# Editing a nanobody against an MmcQ-like protein

The target, an MmcQ-like protein from Bacteroidota: MDIESLREYCLSFPQTSECFPFDETTLVFKVAGKMFLYTDISNSTETWANVKCDPELAIELREKYPTVLPGYHANKKYWNTIQYSRVKDSLFKEWIRHSYLEVIKKLPRIQQEKILHQFEEMDNKK

The starting binder, a 123-residue nanobody: QVQLQESGGGLVQPGGSLRLSCAASGFRFSVYTMNWVRQAPGEGREWVSSISTDGDLTYYADSVKGRFTIARDNVKNTLYLLMDSLKSDDTAVYYCARAQIFGIRNPAHFDSWGQGTQVTVSS

Predicted complex (target, then binder):
């Protein structure tokens, strides 16, 4: 998966946006104003992204997949670093979905329900 | 109030077929990865198959590859296991189990379980 495909996938989810909140090279994707993925776009050959993960599942993924590392410049309890050029695209997409869903769990319930309804409508179209 | 209810188990002869169903309620089924796990008498829980949230990815244990098919219907909130060419070694209680992420096959990390349905393969 390249950076443009990553952008398209992340922005396909309800209520997402992209920004550069730290510098000119750290691309961040947010859902309802909260980060769920960030990556460095300054080097297209060293591809990594930080994604949020349930703490226990994060450890299990690191043990099984050599492309999954403790979060680089992130809270290692909640974030994994994925070398996503070395991961099957469909599998990485599932881990992005997990990150997105982990972030929306912490939103107010009314907002959570609205986003999840939109998410289900997208899946049902296909 | 997560509920998972398996059905479709029973007694079948070797070489026979069964379709298991798992009805899900009390949660948004479409945003969870689903699994089948089985337990033979006196044995630990054995992961059988996983399906991703949208159904695009499926994994199978080597012992069931080519014989079992996992599927889901996100409109009806139902998980399925189609079992063909059944063997005596397939005799077990079959459980439907929910997970938050695809790619983990360890039953210790599944967060909700059904009551199970008995499958007995005997001549």
């Amino acid at each position: 998966m390249d950076i443009e495909s990553l952008r398209e996938y992340c922005l396909s989810f309800p209520q997402t946006s992209e920004c550069f909140p730290f510098d000119e090279t750290t691309l961040v994707f947010k859902v309802a104003g909260k980060m769920f993925l960030y990556t460095d776009i300054s080097n297209s050959t060293e591809t990594w992204a930080n994604v949020k993960c349930d703490p226990e599942l994060a450890i299990e993924l690191r043990e099984k997949y050599p492309t999954v590392l403790p979060g680089y410049h992130a809270n290692k309890k909640y974030w994994n670093t994925i070398q996503y050029s070395r991961v099957k695209d469909s599998l990485f997409k599932e881990w992005i979905r997990h990150s997105y869903l982990e972030v929306i769990k912490k939103l107010p319930r009314i907002q959570q329900e609205k986003i999840l309804h939109q998410f289900e409508e997208m899946d049902n179209k296909k | 109030q997560v509920q998972l209810q398996e059905s479709g188990g029973g007694l079948v002869q070797p070489g026979g077929s069964l379709r298991l169903s798992c009805a899900a309620s009390g949660f948004r089924f479409s945003v969870y990865t689903m699994n089948w796990v089985r337990q033979a008498p006196g044995e630990g829980r054995e992961w059988v198959s996983s399906i991703s949230t949208d159904g695009d990815l499926t994994y199978y244990a080597d012992s069931v590859k080519g014989r079992f098919t996992i599927a889901r219907d996100n409109v009806k909130n139902t998980l399925y296991l189609l079992m063909d060419s059944l063997k005596s070694d397939d005799t077990a209680v079959y459980y439907c189990a929910r997970a938050q992420i695809f790619g983990i096959r360890n039953p210790a990390h599944f967060d909700s379980w059904g009551q199970g349905t008995q499958v007995t393969v005997s001549s």

The site is mostly helical. The binder's CDR3 loop covers a hydrophobic patch formed by target L57, L61, L91 and W95. CDR2 sits by target S90, E94 and R97, while CDR1 reaches target L101, F119 and E120. Numbering runs sequentially along each chain and follows no antibody scheme.

All structures and binding outcomes here are computed, with none measured. Each step ranks a variant against the running best, which begins as the starting binder.

## Step 1: R28T and L57D

Is the R28T, L57D variant expected to keep, gain or lose binding? It is likely to lose a great deal.

Binder R28 forms salt bridges with target E113 and E120, and binder L57 rests against target S90 and L91. The edits remove a positive charge and add a negative one, but the variant has no reliable bound structure to show which change matters.

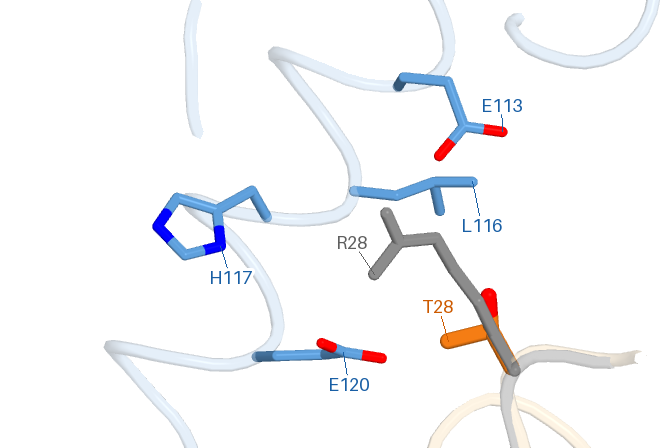
R28T overlaid on the earlier pose, with the old side chain gray, the new one orange, and target E113, L116, H117 and E120 blue. In every panel, a dashed line is a polar contact in that particular model; a bond that most other predictions lack is treated as absent in the text.

## Step 2: R28T and S52N

Imagine the running best with only R28T and S52N changed. How would its affinity compare? It is predicted to be far lower.

Threonine cannot reproduce the arginine's salt bridges, and asparagine enlarges binder S52, which lies against target E94. The variant cannot be placed with confidence, so the cause stays open.

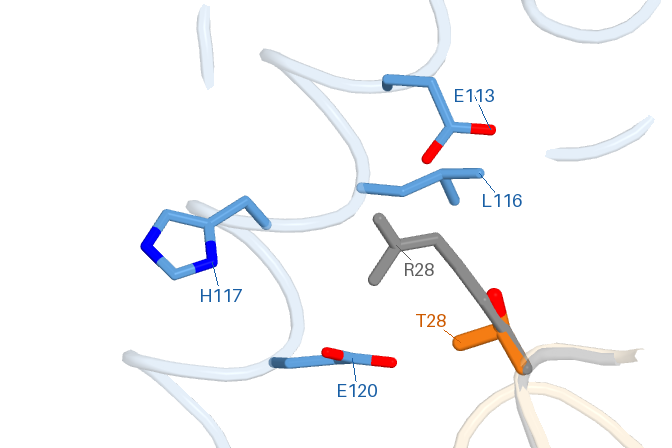
R28T on the earlier pose, near target E113, L116 and E120.

## Step 3: R28T, S52N and L57D

How do R28T, S52N and L57D together alter recognition of the target? Modelled recognition worsens sharply.

This variant pools the preceding edits, changing side chains that face target E120, E94 and S90. In this setting, neither CDR2 edit rescues the pair that lacked it.

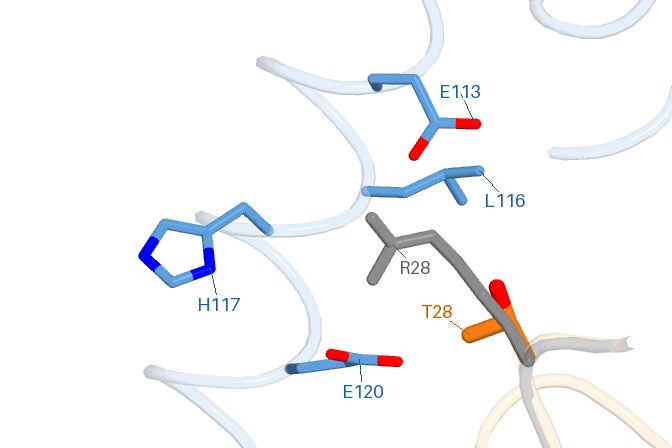
R28T beside target E113, H117 and E120, using the earlier pose.

## Step 4: T53H and D54R

Are T53H and D54R likely to hurt the interaction? Yes, they are predicted to hurt it badly.

Binder D54 sits near the like charge of target E94, so arginine looks attractive on paper. However, binder T53 hydrogen-bonds to target E94 and R97. Histidine may disrupt those bonds, or the new arginine may repel target R97.

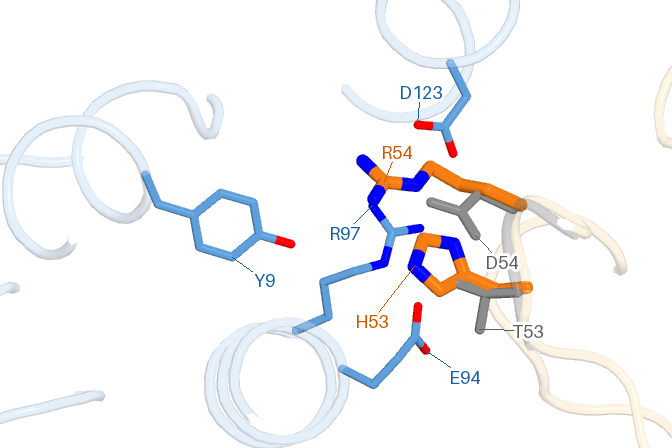
T53H and D54R on the earlier pose, near target E94 and R97.

## Step 5: R28T and I101Q

Should a variant with R28T and I101Q keep, gain or lose binding? A large loss is expected.

Binder I101 nestles among target L57, L61, W95 and H98. A polar amide probably suits that greasy patch poorly, although its effect cannot be separated from that of R28T.

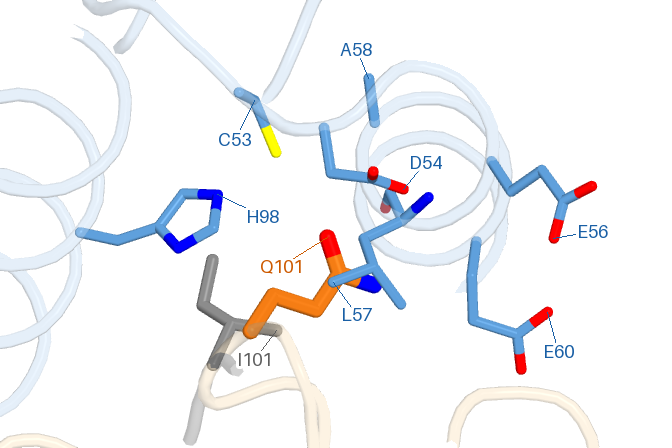
I101Q overlaid on the earlier pose, with target L57, E60 and H98.

## Step 6: Y59V, G103E and I104L

Suppose the binder carries Y59V, G103E and I104L. Where does its affinity land? Far below the running best, by prediction.

Binder Y59 only grazes the target, whereas the backbone of G103 hydrogen-bonds to target Y65, and I104 fits against target L57, E60 and L61. Losing glycine's flexibility or isoleucine's shape may distort CDR3.

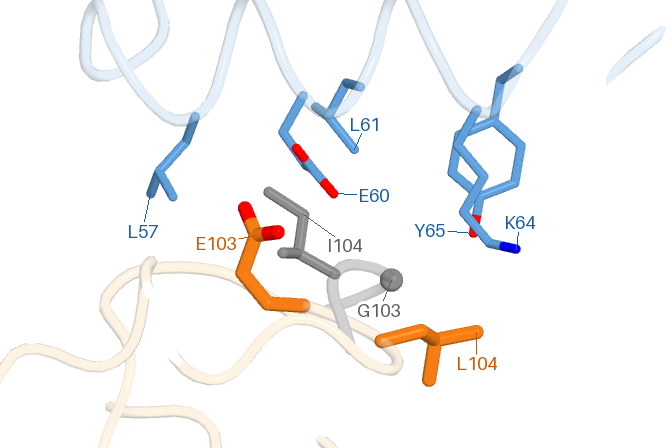
G103E and I104L on the earlier pose, near target E60, L61 and Y65.

## Step 7: T53K, I101R and G103M

What do T53K, I101R and G103M do to recognition? It is computed to become much worse.

Lysine replaces the binder's compact partner for target E94 and R97, arginine brings charge to the hydrophobic patch, and methionine adds bulk near target Y65. Any of these could be responsible.

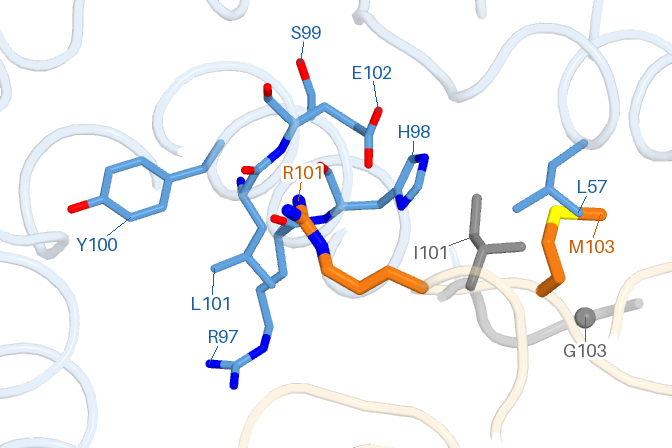
I101R and G103M beside target L57, H98 and E102, using the earlier pose.

## Step 8: G103L, R105I and H109Y

Would G103L, R105I and H109Y harm the interaction? Yes, severe harm is predicted.

Replacing binder R105 removes a positive charge near target K64, which seems sensible. Any benefit may be outweighed by losing the glycine or binder H109, which hydrogen-bonds to target E60 and contacts target E56 and L57.

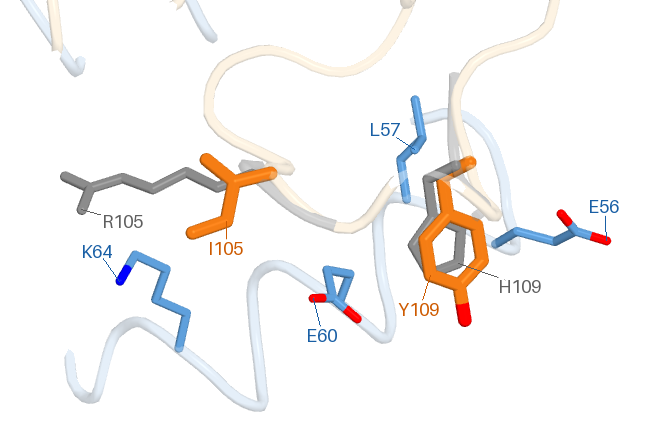
R105I and H109Y on the earlier pose, with target E56, L57, E60 and K64.

## Step 9: R28T, Q100I and H109L

Is binding kept, gained or lost with R28T, Q100I and H109L? Much of it is likely lost.

Binder Q100 hydrogen-bonds to target K105, as binder H109 does to target E60. Hydrocarbon side chains cannot make such bonds, a plausible cost, though R28T again clouds the comparison.

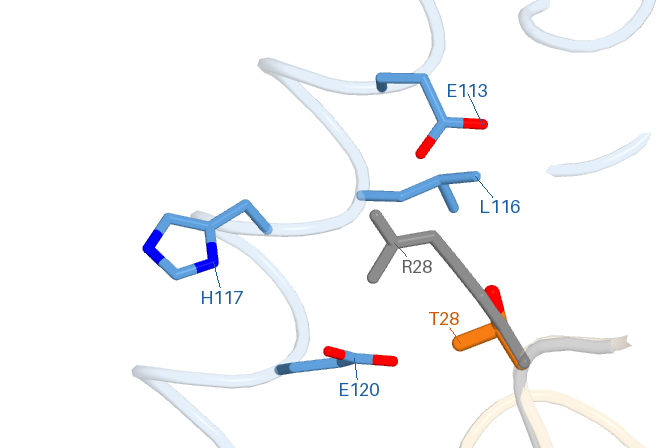
R28T overlaid on the earlier pose, facing target E113 and E120.

## Step 10: T53N, Q100E and I104R

Picture a binder differing only by T53N, Q100E and I104R. How does its affinity compare? The modelled affinity is much lower.

Glutamate could in principle pair with target K105. But arginine puts a charge where binder I104 meets target L57 and L61, and asparagine may miss threonine's bonds to target E94 and R97.

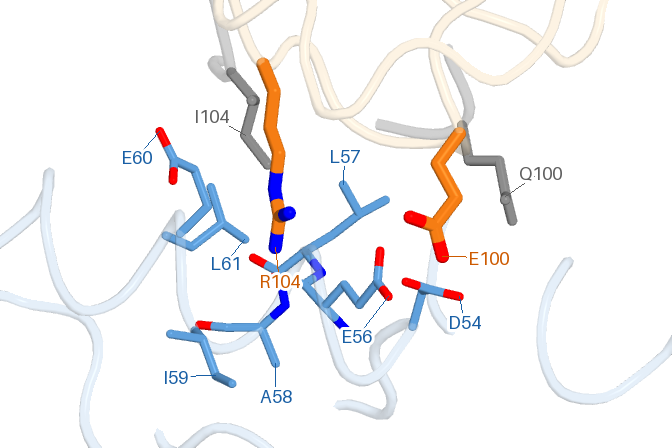
Q100E and I104R on the earlier pose, near target L57, E60 and L61.

## Step 11: R28T, L57D and Q100K

How does recognition respond to R28T, L57D and Q100K? It is predicted to deteriorate greatly.

Lysine at binder position 100 would face a like charge in target K105. Yet the other edits already fare poorly in step 1, so this says little about lysine itself.

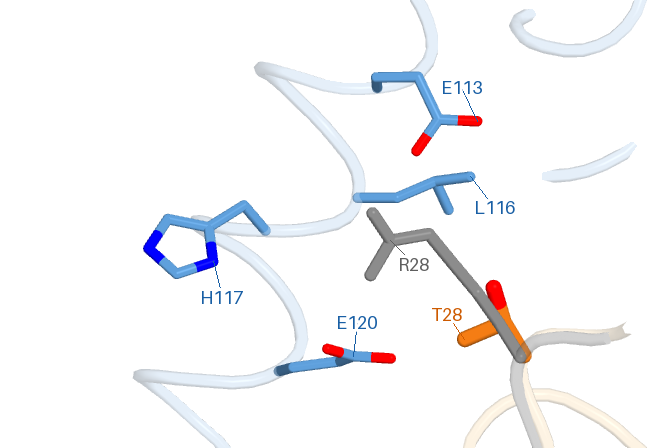
R28T with target L116, H117 and E120, using the earlier pose.

## Step 12: S52N and R105P

Are S52N and R105P likely to hurt the interaction? No, they are predicted to help greatly, and both carry forward into a new running best.

Binder S52 simply touches target E94, whereas N52 adds a hydrogen bond to it. Binder P105 lies against target K64 without arginine's like charge, and may also stiffen the loop. Elsewhere, binder D54 gains a salt bridge to target R97, and binder T53 settles against the same residue. Better hydrogen bonding and less repulsion may both contribute, but neither edit is tested alone.

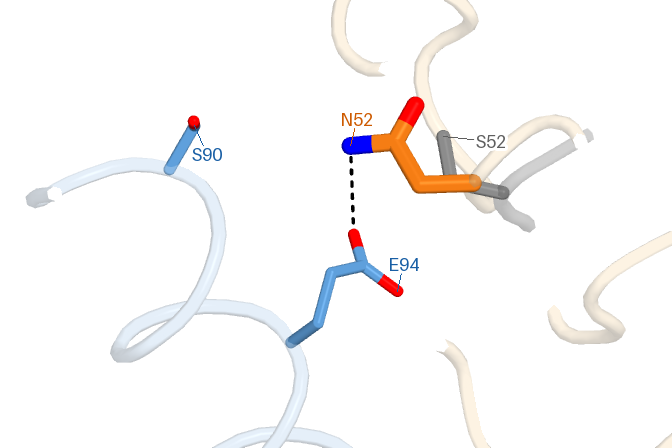
S52N beside target S90 and E94.

## Step 13: R28S, T53S and G103N

Should R28S, T53S and G103N keep, gain or lose binding? A steep loss is expected.

Serine gives up binder R28's salt bridges. At binder position 53 it retains a hydroxyl but lacks the methyl group that may help threonine fit against target R97. Asparagine could also strain the backbone beside target Y65.

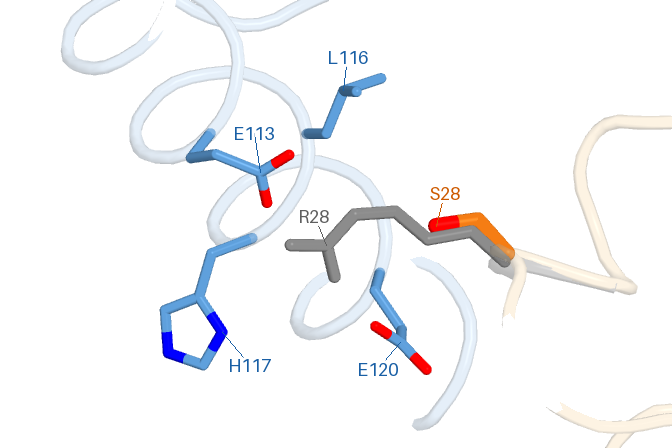
R28S on the earlier pose, near target E113, L116 and E120.

## Step 14: R28T, S30R and I104W

Imagine adding R28T, S30R and I104W to the running best. How would affinity compare? It is computed to be far lower.

CDR1's arginine moves to position 30, where serine only brushes target D123. Tryptophan may be too large for isoleucine's place against target L57, E60 and L61, though no dependable structure confirms this.

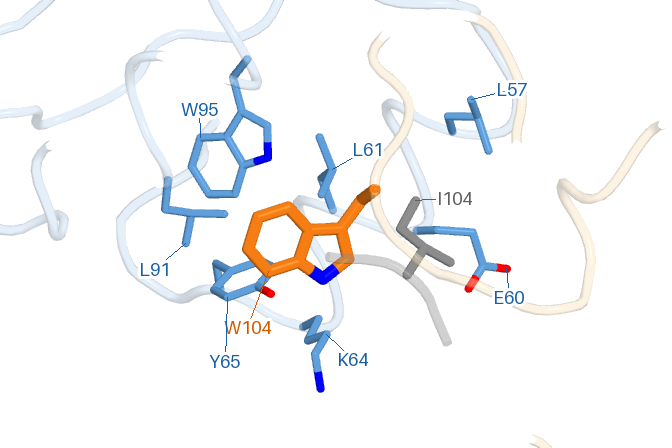
I104W overlaid on the earlier pose, among target L57, E60, L61 and W95.

## Step 15: R28T, L57D and N106D

How do R28T, L57D and N106D alter recognition? Predicted recognition improves, and all three edits join the running best.

Binder D57 trades leucine's contact with target L91 for a salt bridge to target K88 and a hydrogen bond to target S90. Binder T28 loses the arginine's salt bridges but hydrogen-bonds to target E120, while binder S30 gains a bond to target D123. Binder N106 only skims target E60, and D106 makes no lasting contact.

R28T and L57D fare badly in step 1, so their effect appears to depend on the company of S52N, R105P or N106D.

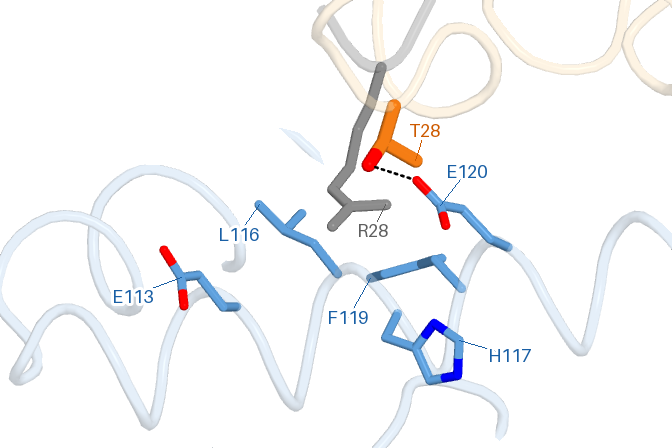
R28T with target E113, L116, F119 and E120.

## Step 16: N52I and I101R

Would N52I and I101R damage the interaction? Yes, heavy damage is predicted.

Isoleucine cannot make binder N52's side-chain hydrogen bond to target E94. Arginine again brings charge toward target L57, L61 and W95, as in step 7. Either mismatch could explain the result.

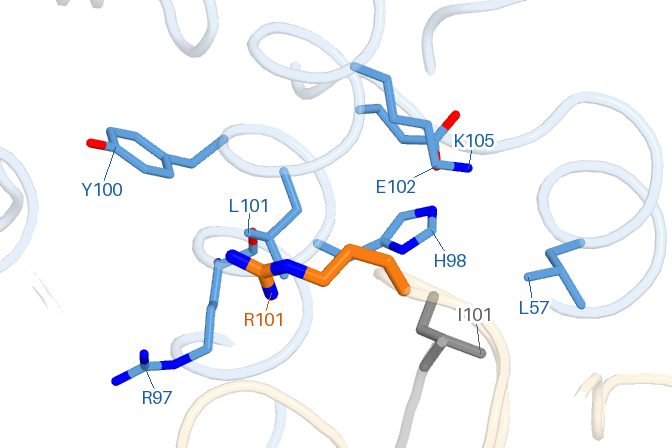
I101R on the earlier pose, near target L57, H98 and E102.

## Step 17: S30T and Y59V

Is the S30T, Y59V variant expected to keep, gain or lose binding? It is likely to keep about the same binding, so the running best stands.

Binder T30 preserves the hydrogen bond to target D123 and leans against that residue, while binder V31 picks up target L116. Binder V59 loses tyrosine's faint contact with target L91. Such small shifts fit a neutral result, and suggest that the CDR3 edits matter more than Y59V in step 6.

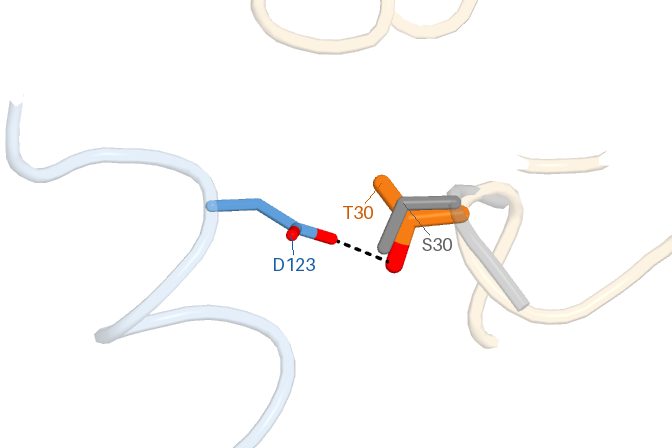
S30T beside target D123.

## Step 18: T53E and D57T

Suppose only T53E and D57T are changed. How would affinity compare? It is predicted to fall a long way, and neither edit is kept.

Glutamate replaces binder T53's small hydroxyl-bearing side chain with a negative charge beside target E94. Threonine cannot maintain binder D57's salt bridge to target K88. Both changes plausibly spoil the charge match.

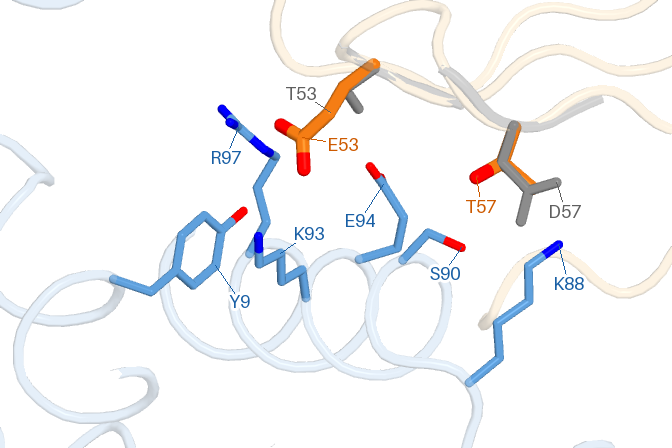
T53E and D57T on the earlier pose, with target K88, S90, E94 and R97.

## The overall best: R28T, S52N, L57D, R105P and N106D

The step 15 variant leads the series, ranking far above the start with a confidently predicted interface.

Its sequence: QVQLQESGGGLVQPGGSLRLSCAASGFTFSVYTMNWVRQAPGEGREWVSSINTDGDDTYYADSVKGRFTIARDNVKNTLYLLMDSLKSDDTAVYYCARAQIFGIPDPAHFDSWGQGTQVTVSS

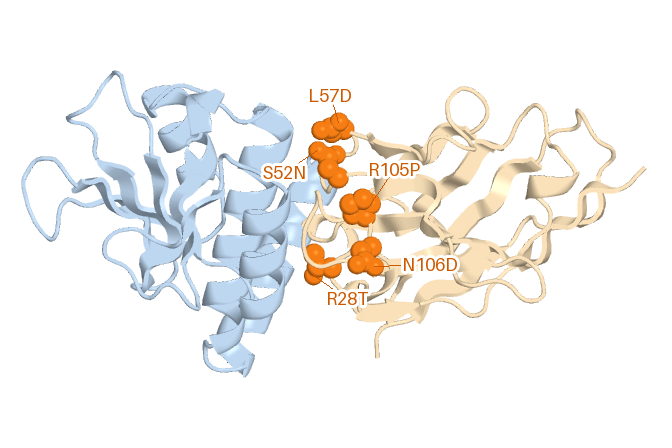
The whole final complex, with the target pale blue, the binder pale orange and side chains that differ from the start as orange spheres.

## What this target wants from a binder

The predictions favor a hydrophobic CDR3 core, with binder I101, F102 and I104 covering target L57, L61, L91 and W95. Around it, binder G103 bonds through its backbone to target Y65, binder Q100 offers an amide to target K105, and binder H109 lies against target L57 and E60. Near target K64, the favored binder has proline in place of arginine at position 105.

In CDR2, they favor short polar side chains: binder N52 and T53 for target E94, and the aspartates D54 and D57 for target R97 and K88, respectively. In CDR1, hydroxyls at binder positions 28 and 30 meet target E120 and D123, while binder V31 covers target L101 and F119.

The predictions disfavor variants that put polar, charged or oversized residues in place of the core isoleucines, or that replace binder T53 or G103. These warnings are inferences from grouped edits, and context matters: R28T and L57D appear together both in steeply disfavored variants and in the best one.